Q: Which surface of the target does this binder cover? The target is an N-acetyltransferase domain-containing protein from Pseudomonadota, and the design is a 79-residue minibinder.

Target sequence: MAICIEMVANPGQDERSAIVKPLRAHNRAKGGDPQAETVALLVRDEHTNDVIGGLHGEFFYRWLYIELLAIPEQARGQGIGSRLIRMAEDLAREKGCVGIWLDTFDFQAPEFYKELGYSQFGQLDDFPPGHKRFYFQKRLR

Starting binder sequence: NEIGSPLFITVFRKRLGRQITITLVFRKFEDGRVLAKVRVRKEGDPPDAYSEAELVFEGLSDDEFDRRSLALALELDRQ

Backbone model:
């Protein structure tokens, strides 16, 4: 059997899927069904119906990863961010999740998550250079 | 009399191979009432086929009301 290694500078979905397939099979054999599911909580403007902010997350192996949280500047100070996080927590509880994790930059609002009961478990320095990327978690059980 | 703007939240999730869309509209009133209109829609159903319900309370924290509203949506989803 001949093996060839090829560099693809701008890989598409097909290349990514070809890598994911054997990885997924291995993970299922060792870790069981991840029960993967995406979730989005979208905040909309009443008059335009435009999405103005929200939360996007992924369930995976009984954890919820909160990937994105964005609240428009004109809506800040009304507790919408904490409501979205708490609703995501309730969805995670309904799904039987162990916990929730997320990451945030030092120039975002890391204290927001601490106030919601999240604990830092890691950080990367110089991500981007001169800044920090924090990793937070909150166990539900 | 309603105070402030309504808060519209749309929840997307995938169950049993189908996308589920939950729409929550929260309104607050000067007399202390908080209303949630809840609608659940499943991918592949006709455009007018949805489950809908309304929840009105006074004296609940936003967290408790949000939790009850979402629980109602999940119950409608199971029907």
């Amino acid at each position: 059997m001949a093996i060839c290694i090829e560099m693809v500078a701008n890989p598409g979905q097909d290349e990514r899927s070809a890598i994911v397939k054997p990885l997924r099979a291995h993970n299922r054999a060792k870790g069981g069904d991840p029960q993967a599911e995406t979730v989005a909580l979208l905040v909309r403007d009443e008059h335009t119906n435009d999405v103005i902010g929200g939360l996007h997350g992924e369930f995976f192996y009984r954890w919820l990863y909160i990937e994105l949280l964005a609240i428009p500047e004109q809506a800040r100070g009304q507790g919408i961010g904490s409501r979205l996080i708490r609703m995501a927590e309730d969805l995670a509880r309904e799904k039987g999740c162990v916990g929730i994790w997320l990451d945030t930059f030092d120039f975002q609002a890391p204290e927001f998550y601490k106030e919601l009961g999240y604990s830092q478990f890691g950080q990367l320095d110089d991500f981007p250079p001169g800044h920090k990327r924090f990793y937070f978690q909150k166990r539900l059980r | 009399n309603e105070i402030g703007s309504p808060l519209f939240i749309t929840v997307f999730r995938k169950r049993l191979g189908r996308q589920i869309t939950i729409t929550l509209v929260f309104r607050k009133f000067e007399d202390g009432r908080v209303l949630a209109k809840v609608r659940v829609r499943k991918e592949g159903d006709p455009p007018d086929a949805y489950s809908e319900a309304e929840l009105v309370f006074e004296g609940l924290s936003d967290d408790e009301f949000d939790r009850r509203s979402l629980a109602l949506a999940l119950e409608l989803d199971r029907q």

A: It covers a strand of the target, Glu37 to Arg44, and the neighboring helix, Ile80 to Lys95. The binder's first strand pairs with that strand through backbone hydrogen bonds, while its helix lies against the target's helix. All structures and outcomes here are computed rather than measured. Each step makes replacements in the baseline, the best binder so far, and is compared with it.

Q: How does Val11Ala fare?

A: It ranks lower. Val11, in the binder's first strand, lightly brushes target Val39, Ala40, Leu41 and Leu91. With alanine, no reliable binding arrangement is predicted, suggesting that this nonpolar patch needs more than a methyl group.

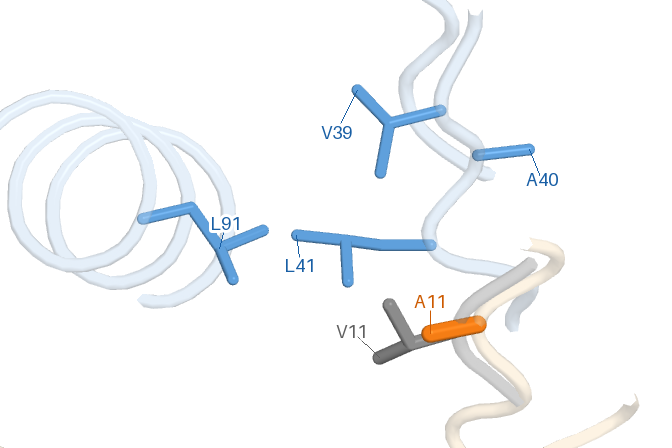
Val11Ala, with the old side chain in gray, the new one in orange, and target Val39, Ala40, Leu41 and Leu91 in blue. Throughout, dashed lines are the polar contacts of just the one model drawn; the text counts only contacts that most of the models share.

Q: What about Arg13Lys + Phe26Ala?

A: The calculation disfavors the pair. Binder Arg13, on the first strand, forms salt bridges with target Glu37 and Glu94, and Phe26, on the binder's second strand, grazes target Arg83. The variant cannot be placed with confidence, and neither replacement can be blamed separately.

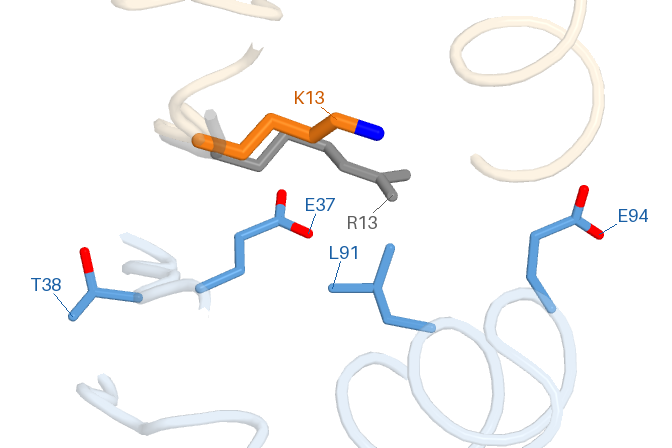
Arg13Lys beside target Glu37, Thr38, Leu91 and Glu94.

Q: And Phe8Ile?

A: It is superior by the score and becomes the baseline. Isoleucine keeps the backbone hydrogen bond to target Arg44 and the contact with target Glu46, and now also rests against that arginine. Its branched shape generally suits strands, which may help. Elsewhere, binder Arg78 gains a salt bridge to target Glu94, while binder Arg13 comes near the like charge of target Lys95.

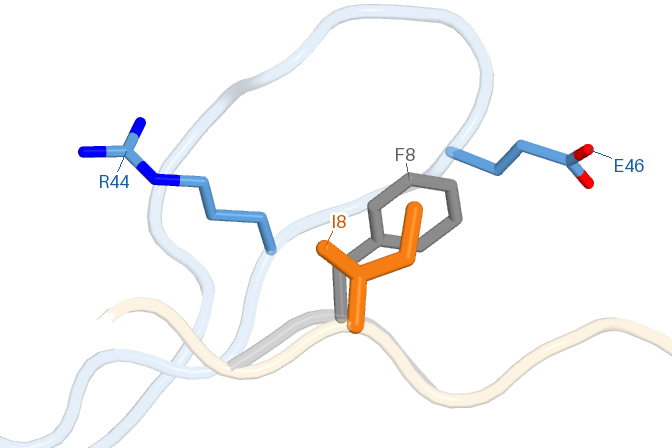
Phe8Ile with target Arg44 and Glu46.

Q: What does Arg13Ser do?

A: It ranks far lower. Besides forming its salt bridges, the arginine lies along target Glu37, Val39 and Leu91. Serine is probably too short and polar to cover that surface, and the prediction yields no dependable complex.

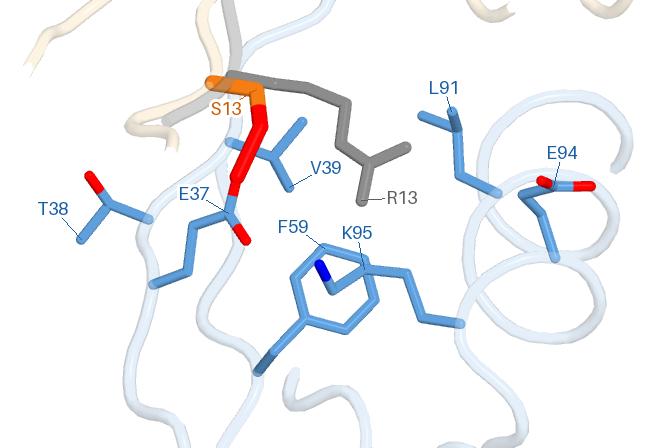
Arg13Ser among target Glu37, Val39, Leu91, Glu94 and Lys95.

Q: How does Lys14Asn + Arg27Lys compare?

A: It is far inferior by the score. Binder Lys14 has a backbone-mediated hydrogen bond with target Glu37, and Arg27, on the binder's second strand, just reaches target Glu46. The variant's placement is uncertain, so its contacts cannot show which change matters.

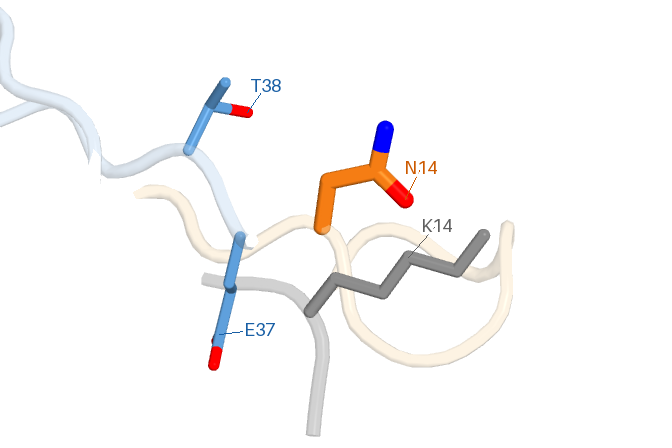
Lys14Asn near target Glu37 and Thr38.

Q: What happens with Phe26Tyr?

A: This step is disfavored by the calculation. Tyrosine makes fuller contact with target Arg83, but Arg67 in the binder's helix loses its packing against target Asp90. Some like-charge pairings also disappear, so the contacts give no clear explanation.

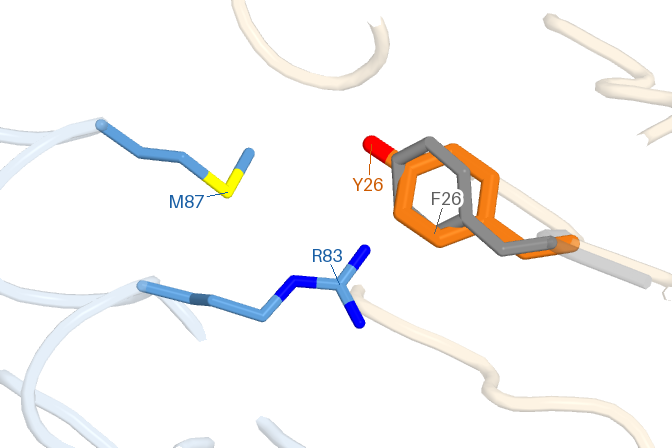
Phe26Tyr beside target Arg83 and Met87.

Q: And Arg13Met?

A: It ranks far higher and is carried forward with Phe8Ile. Methionine keeps the contacts with target Val39 and Leu91, giving up the salt bridges but also removing a positive charge beside target Lys95. The likely reading is that this site values a long nonpolar chain over charge pairing.

Binder Lys14 also gains packing against target Glu37 and a backbone hydrogen bond with target Lys95, and binder Leu24 meets target Met87. Binder Asp63 loses its salt bridge to target Arg86.

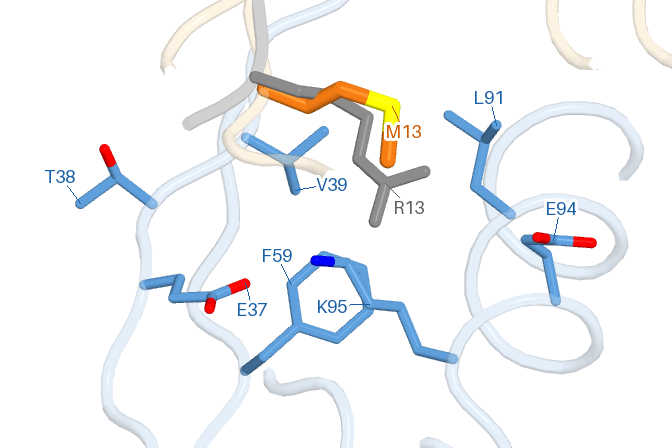
Arg13Met among target Glu37, Val39, Leu91, Glu94 and Lys95.

Q: Where does Phe12Leu rank?

A: About level, so the baseline stays. This first-strand position keeps its backbone hydrogen bond to target Ala40 and its contact with target Leu42. The ring's additional packing against that alanine seems dispensable.

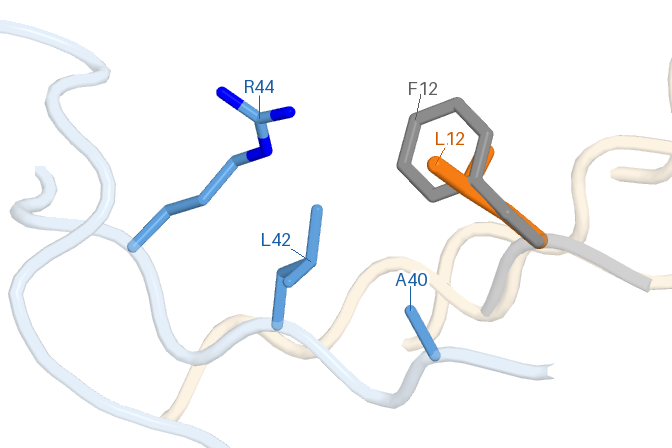
Phe12Leu with target Ala40, Leu42 and Arg44.

Q: What about Phe12Leu + Met13Tyr?

A: The calculation strongly disfavors it. Leucine preserves the contacts of binder position 12, but tyrosine keeps only target Val39 and loses target Leu91. Binder Thr10 stops packing against target Arg44, and binder Lys14 and Arg15 lose their bonds to target Lys95 and Glu94, respectively. Since Phe12Leu alone is neutral, tyrosine is the probable cause, perhaps because a rigid ring cannot follow methionine's path.

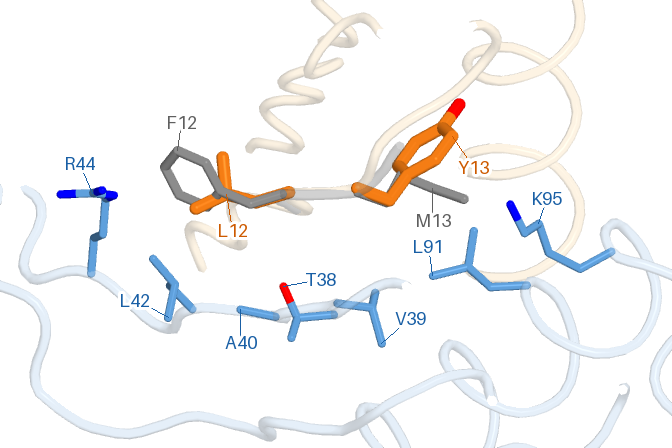
Phe12Leu + Met13Tyr with target Val39, Ala40, Leu42, Leu91 and Lys95.

Q: How does Asp66Ser fare?

A: It is about equal by the score and is not kept. In the binder's helix, Asp66 forms a salt bridge with target Arg83 and touches target Met87. Serine keeps both partners, with a hydrogen bond in place of the bridge, so a negative charge appears optional. Nearby, binder Asp63 gains a hydrogen bond to target Ser82, while binder Leu24 and Phe26 lose contact with target Met87.

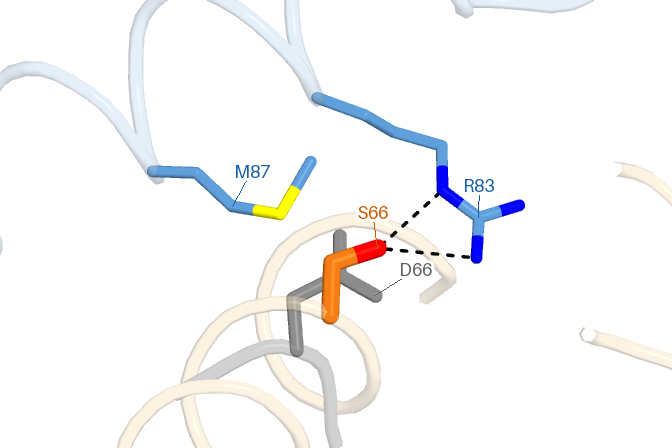
Asp66Ser beside target Arg83 and Met87.

Q: What comes of Ile9Leu + Val11Leu?

A: A far lower rank. Binder position 9 trades target Leu41 for Val43 and Leu84 while keeping Met87, and binder position 11 adds target Leu91 to Leu41. However, binder Thr10, Met13 and Leu24 lose their packing against target Arg44, Val39 and Met87, respectively. The leucines may displace their neighbors or suit the strand less than beta-branched residues do, though their effects are not separated.

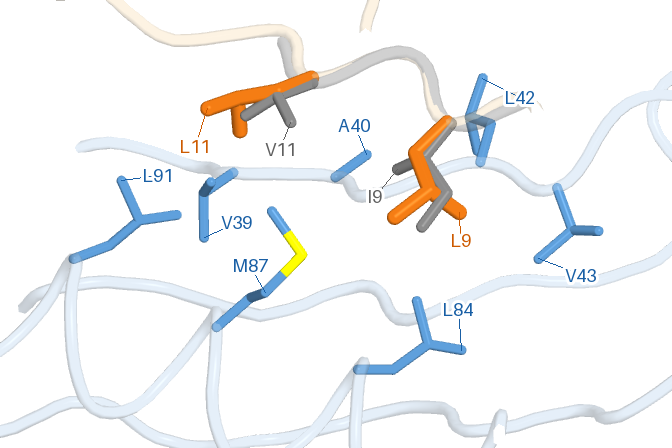
Ile9Leu + Val11Leu facing target Val39, Val43, Leu84, Met87 and Leu91.

Q: And Phe12Leu + Phe65Val?

A: The pair is favored by the calculation, and both replacements enter the baseline. Leucine keeps the backbone bond to target Ala40 and rests on target Leu42. Position 65, in the binder's helix, has no consistent target contact before or after. Phe12Leu alone is neutral, which points to Phe65Val or the combination. Binder Asp63 is no longer near the like charge of target Asp90, but otherwise the contacts leave the gain unexplained.

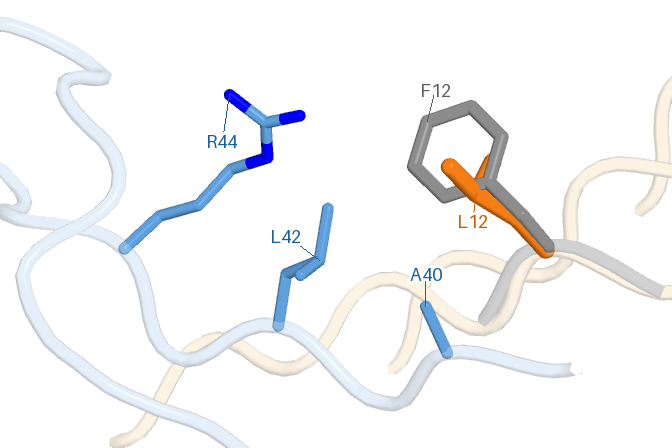
Phe12Leu near target Ala40, Leu42 and Arg44.

Q: How does Met13Tyr + Asp63Phe compare?

A: It is inferior by the score. On the binder's helix, phenylalanine spreads over target Ser82, Arg83 and Arg86, where aspartate touches only Arg86. Tyrosine again misses target Leu91, and binder Arg15 again loses its bridge to target Glu94. That repetition casts suspicion on tyrosine without isolating it.

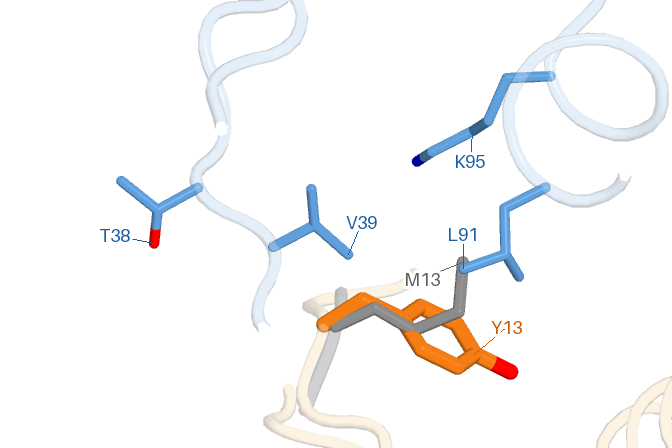
Met13Tyr with target Thr38, Val39, Leu91 and Lys95.

Q: What does Ile9Val do?

A: The rank hardly moves, and isoleucine stays. In this baseline it contacts target Leu84 and Met87, whereas valine contacts target Leu41 and Leu84. Both side chains are nonpolar and beta-branched, which may explain the tolerance.

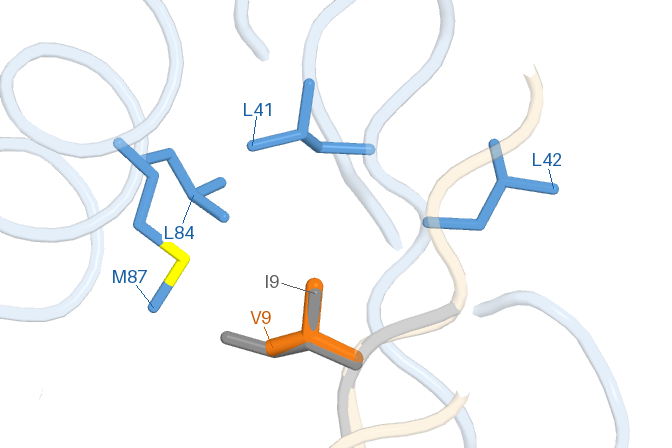
Ile9Val among target Leu41, Leu42, Leu84 and Met87.

Q: What about Arg27Met + Arg67His?

A: The calculation has no real preference, so the baseline holds. Binder position 27 loses its faint contact with target Glu46, and binder position 67 exchanges a salt bridge with target Asp90 for a hydrogen bond. Neither arginine seems essential here.

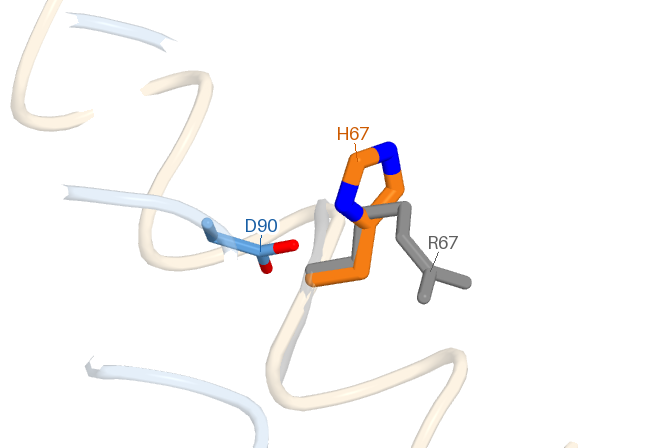
Arg67His opposite target Asp90.

Q: And Met13Gln?

A: It ranks much lower. Glutamine touches target Val39 but loses target Leu91, and binder Lys14 loses its hydrogen bond with target Lys95. Glutamine is about as long as methionine, so nonpolar character appears to matter as well as reach.

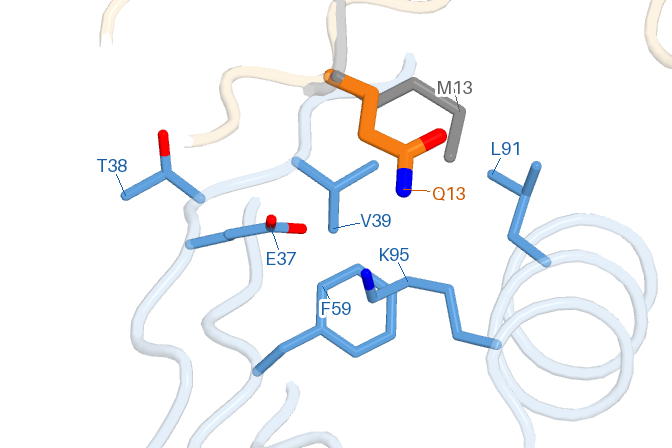
Met13Gln among target Glu37, Val39, Leu91 and Lys95.

Q: How does Asp66Leu + Arg67His fare?

A: The calculation disfavors it. Histidine again hydrogen-bonds to target Asp90. Leucine leans on target Arg83 but loses the salt bridge and the contact with target Met87. Since Asp66Ser and the other pair containing Arg67His are tolerated, the missing polar partner for target Arg83 is a plausible cause.

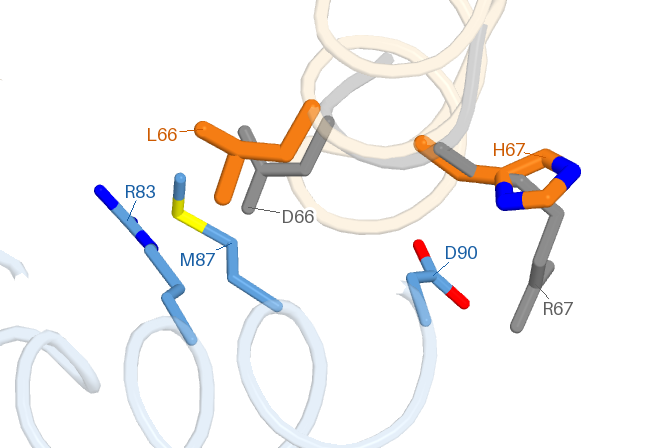
Asp66Leu + Arg67His with target Arg83, Met87 and Asp90.

Q: What happens with Thr10Tyr?

A: By the score, it is inferior. The backbone bond to target Leu42 and the packing against target Arg44 persist, but threonine's hydrogen bond to that arginine is gone. Tyrosine probably holds its hydroxyl too far out to replace it.

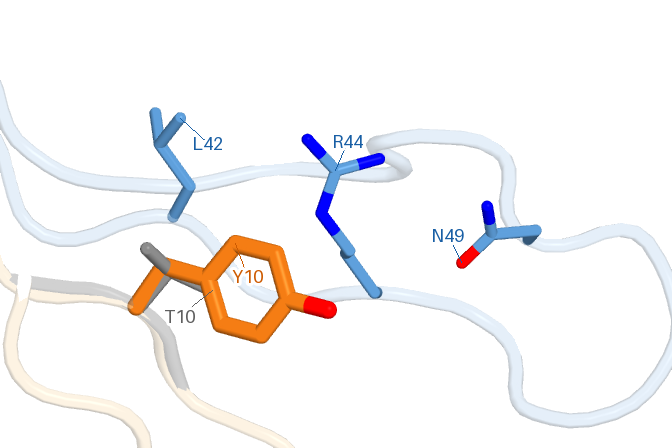
Thr10Tyr beside target Leu42, Arg44 and Asn49.

Q: Which design ranks highest overall?

A: The one carrying Phe8Ile + Phe12Leu + Arg13Met + Phe65Val. It ranks far above the start, and its interface is predicted with confidence.

Its sequence: NEIGSPLIITVLMKRLGRQITITLVFRKFEDGRVLAKVRVRKEGDPPDAYSEAELVFEGLSDDEVDRRSLALALELDRQ

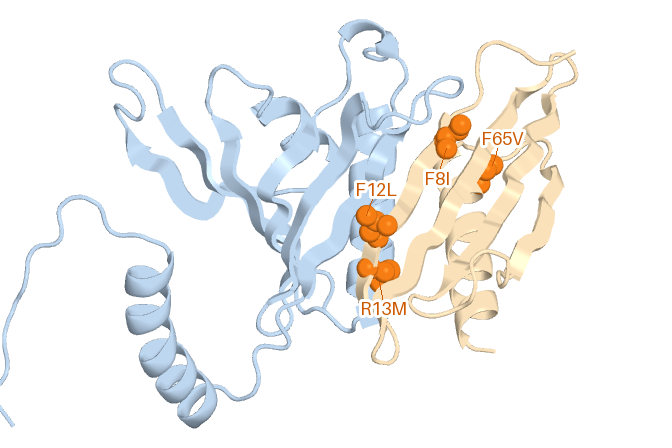
The whole final complex, with the target in pale blue, the binder in pale orange and the side chains that differ from the start as orange spheres.

Q: What does this target want from a binder?

A: The predictions favor a strand whose positions 8, 10 and 12 pair with the backbone of target Arg44, Leu42 and Ala40. Along that binder strand, they favor isoleucine at 8, isoleucine or valine at 9, threonine at 10, valine at 11, and leucine or phenylalanine at 12. The clearest preference is for flexible, nonpolar methionine at 13, spanning target Val39 and Leu91.

On the binder's helix, the favored design has polar partners at 66 and 67 for target Arg83 and Asp90, and leucine at 70 against target Met87 and Leu91. Binder Val65 is favored alongside Leu12, despite making no lasting target contact.

The calculation argues against polar, charged or tyrosine side chains at binder position 13, alanine at 11, tyrosine at 10 or 26, leucines at 9 and 11 together, and probably a nonpolar residue at 66.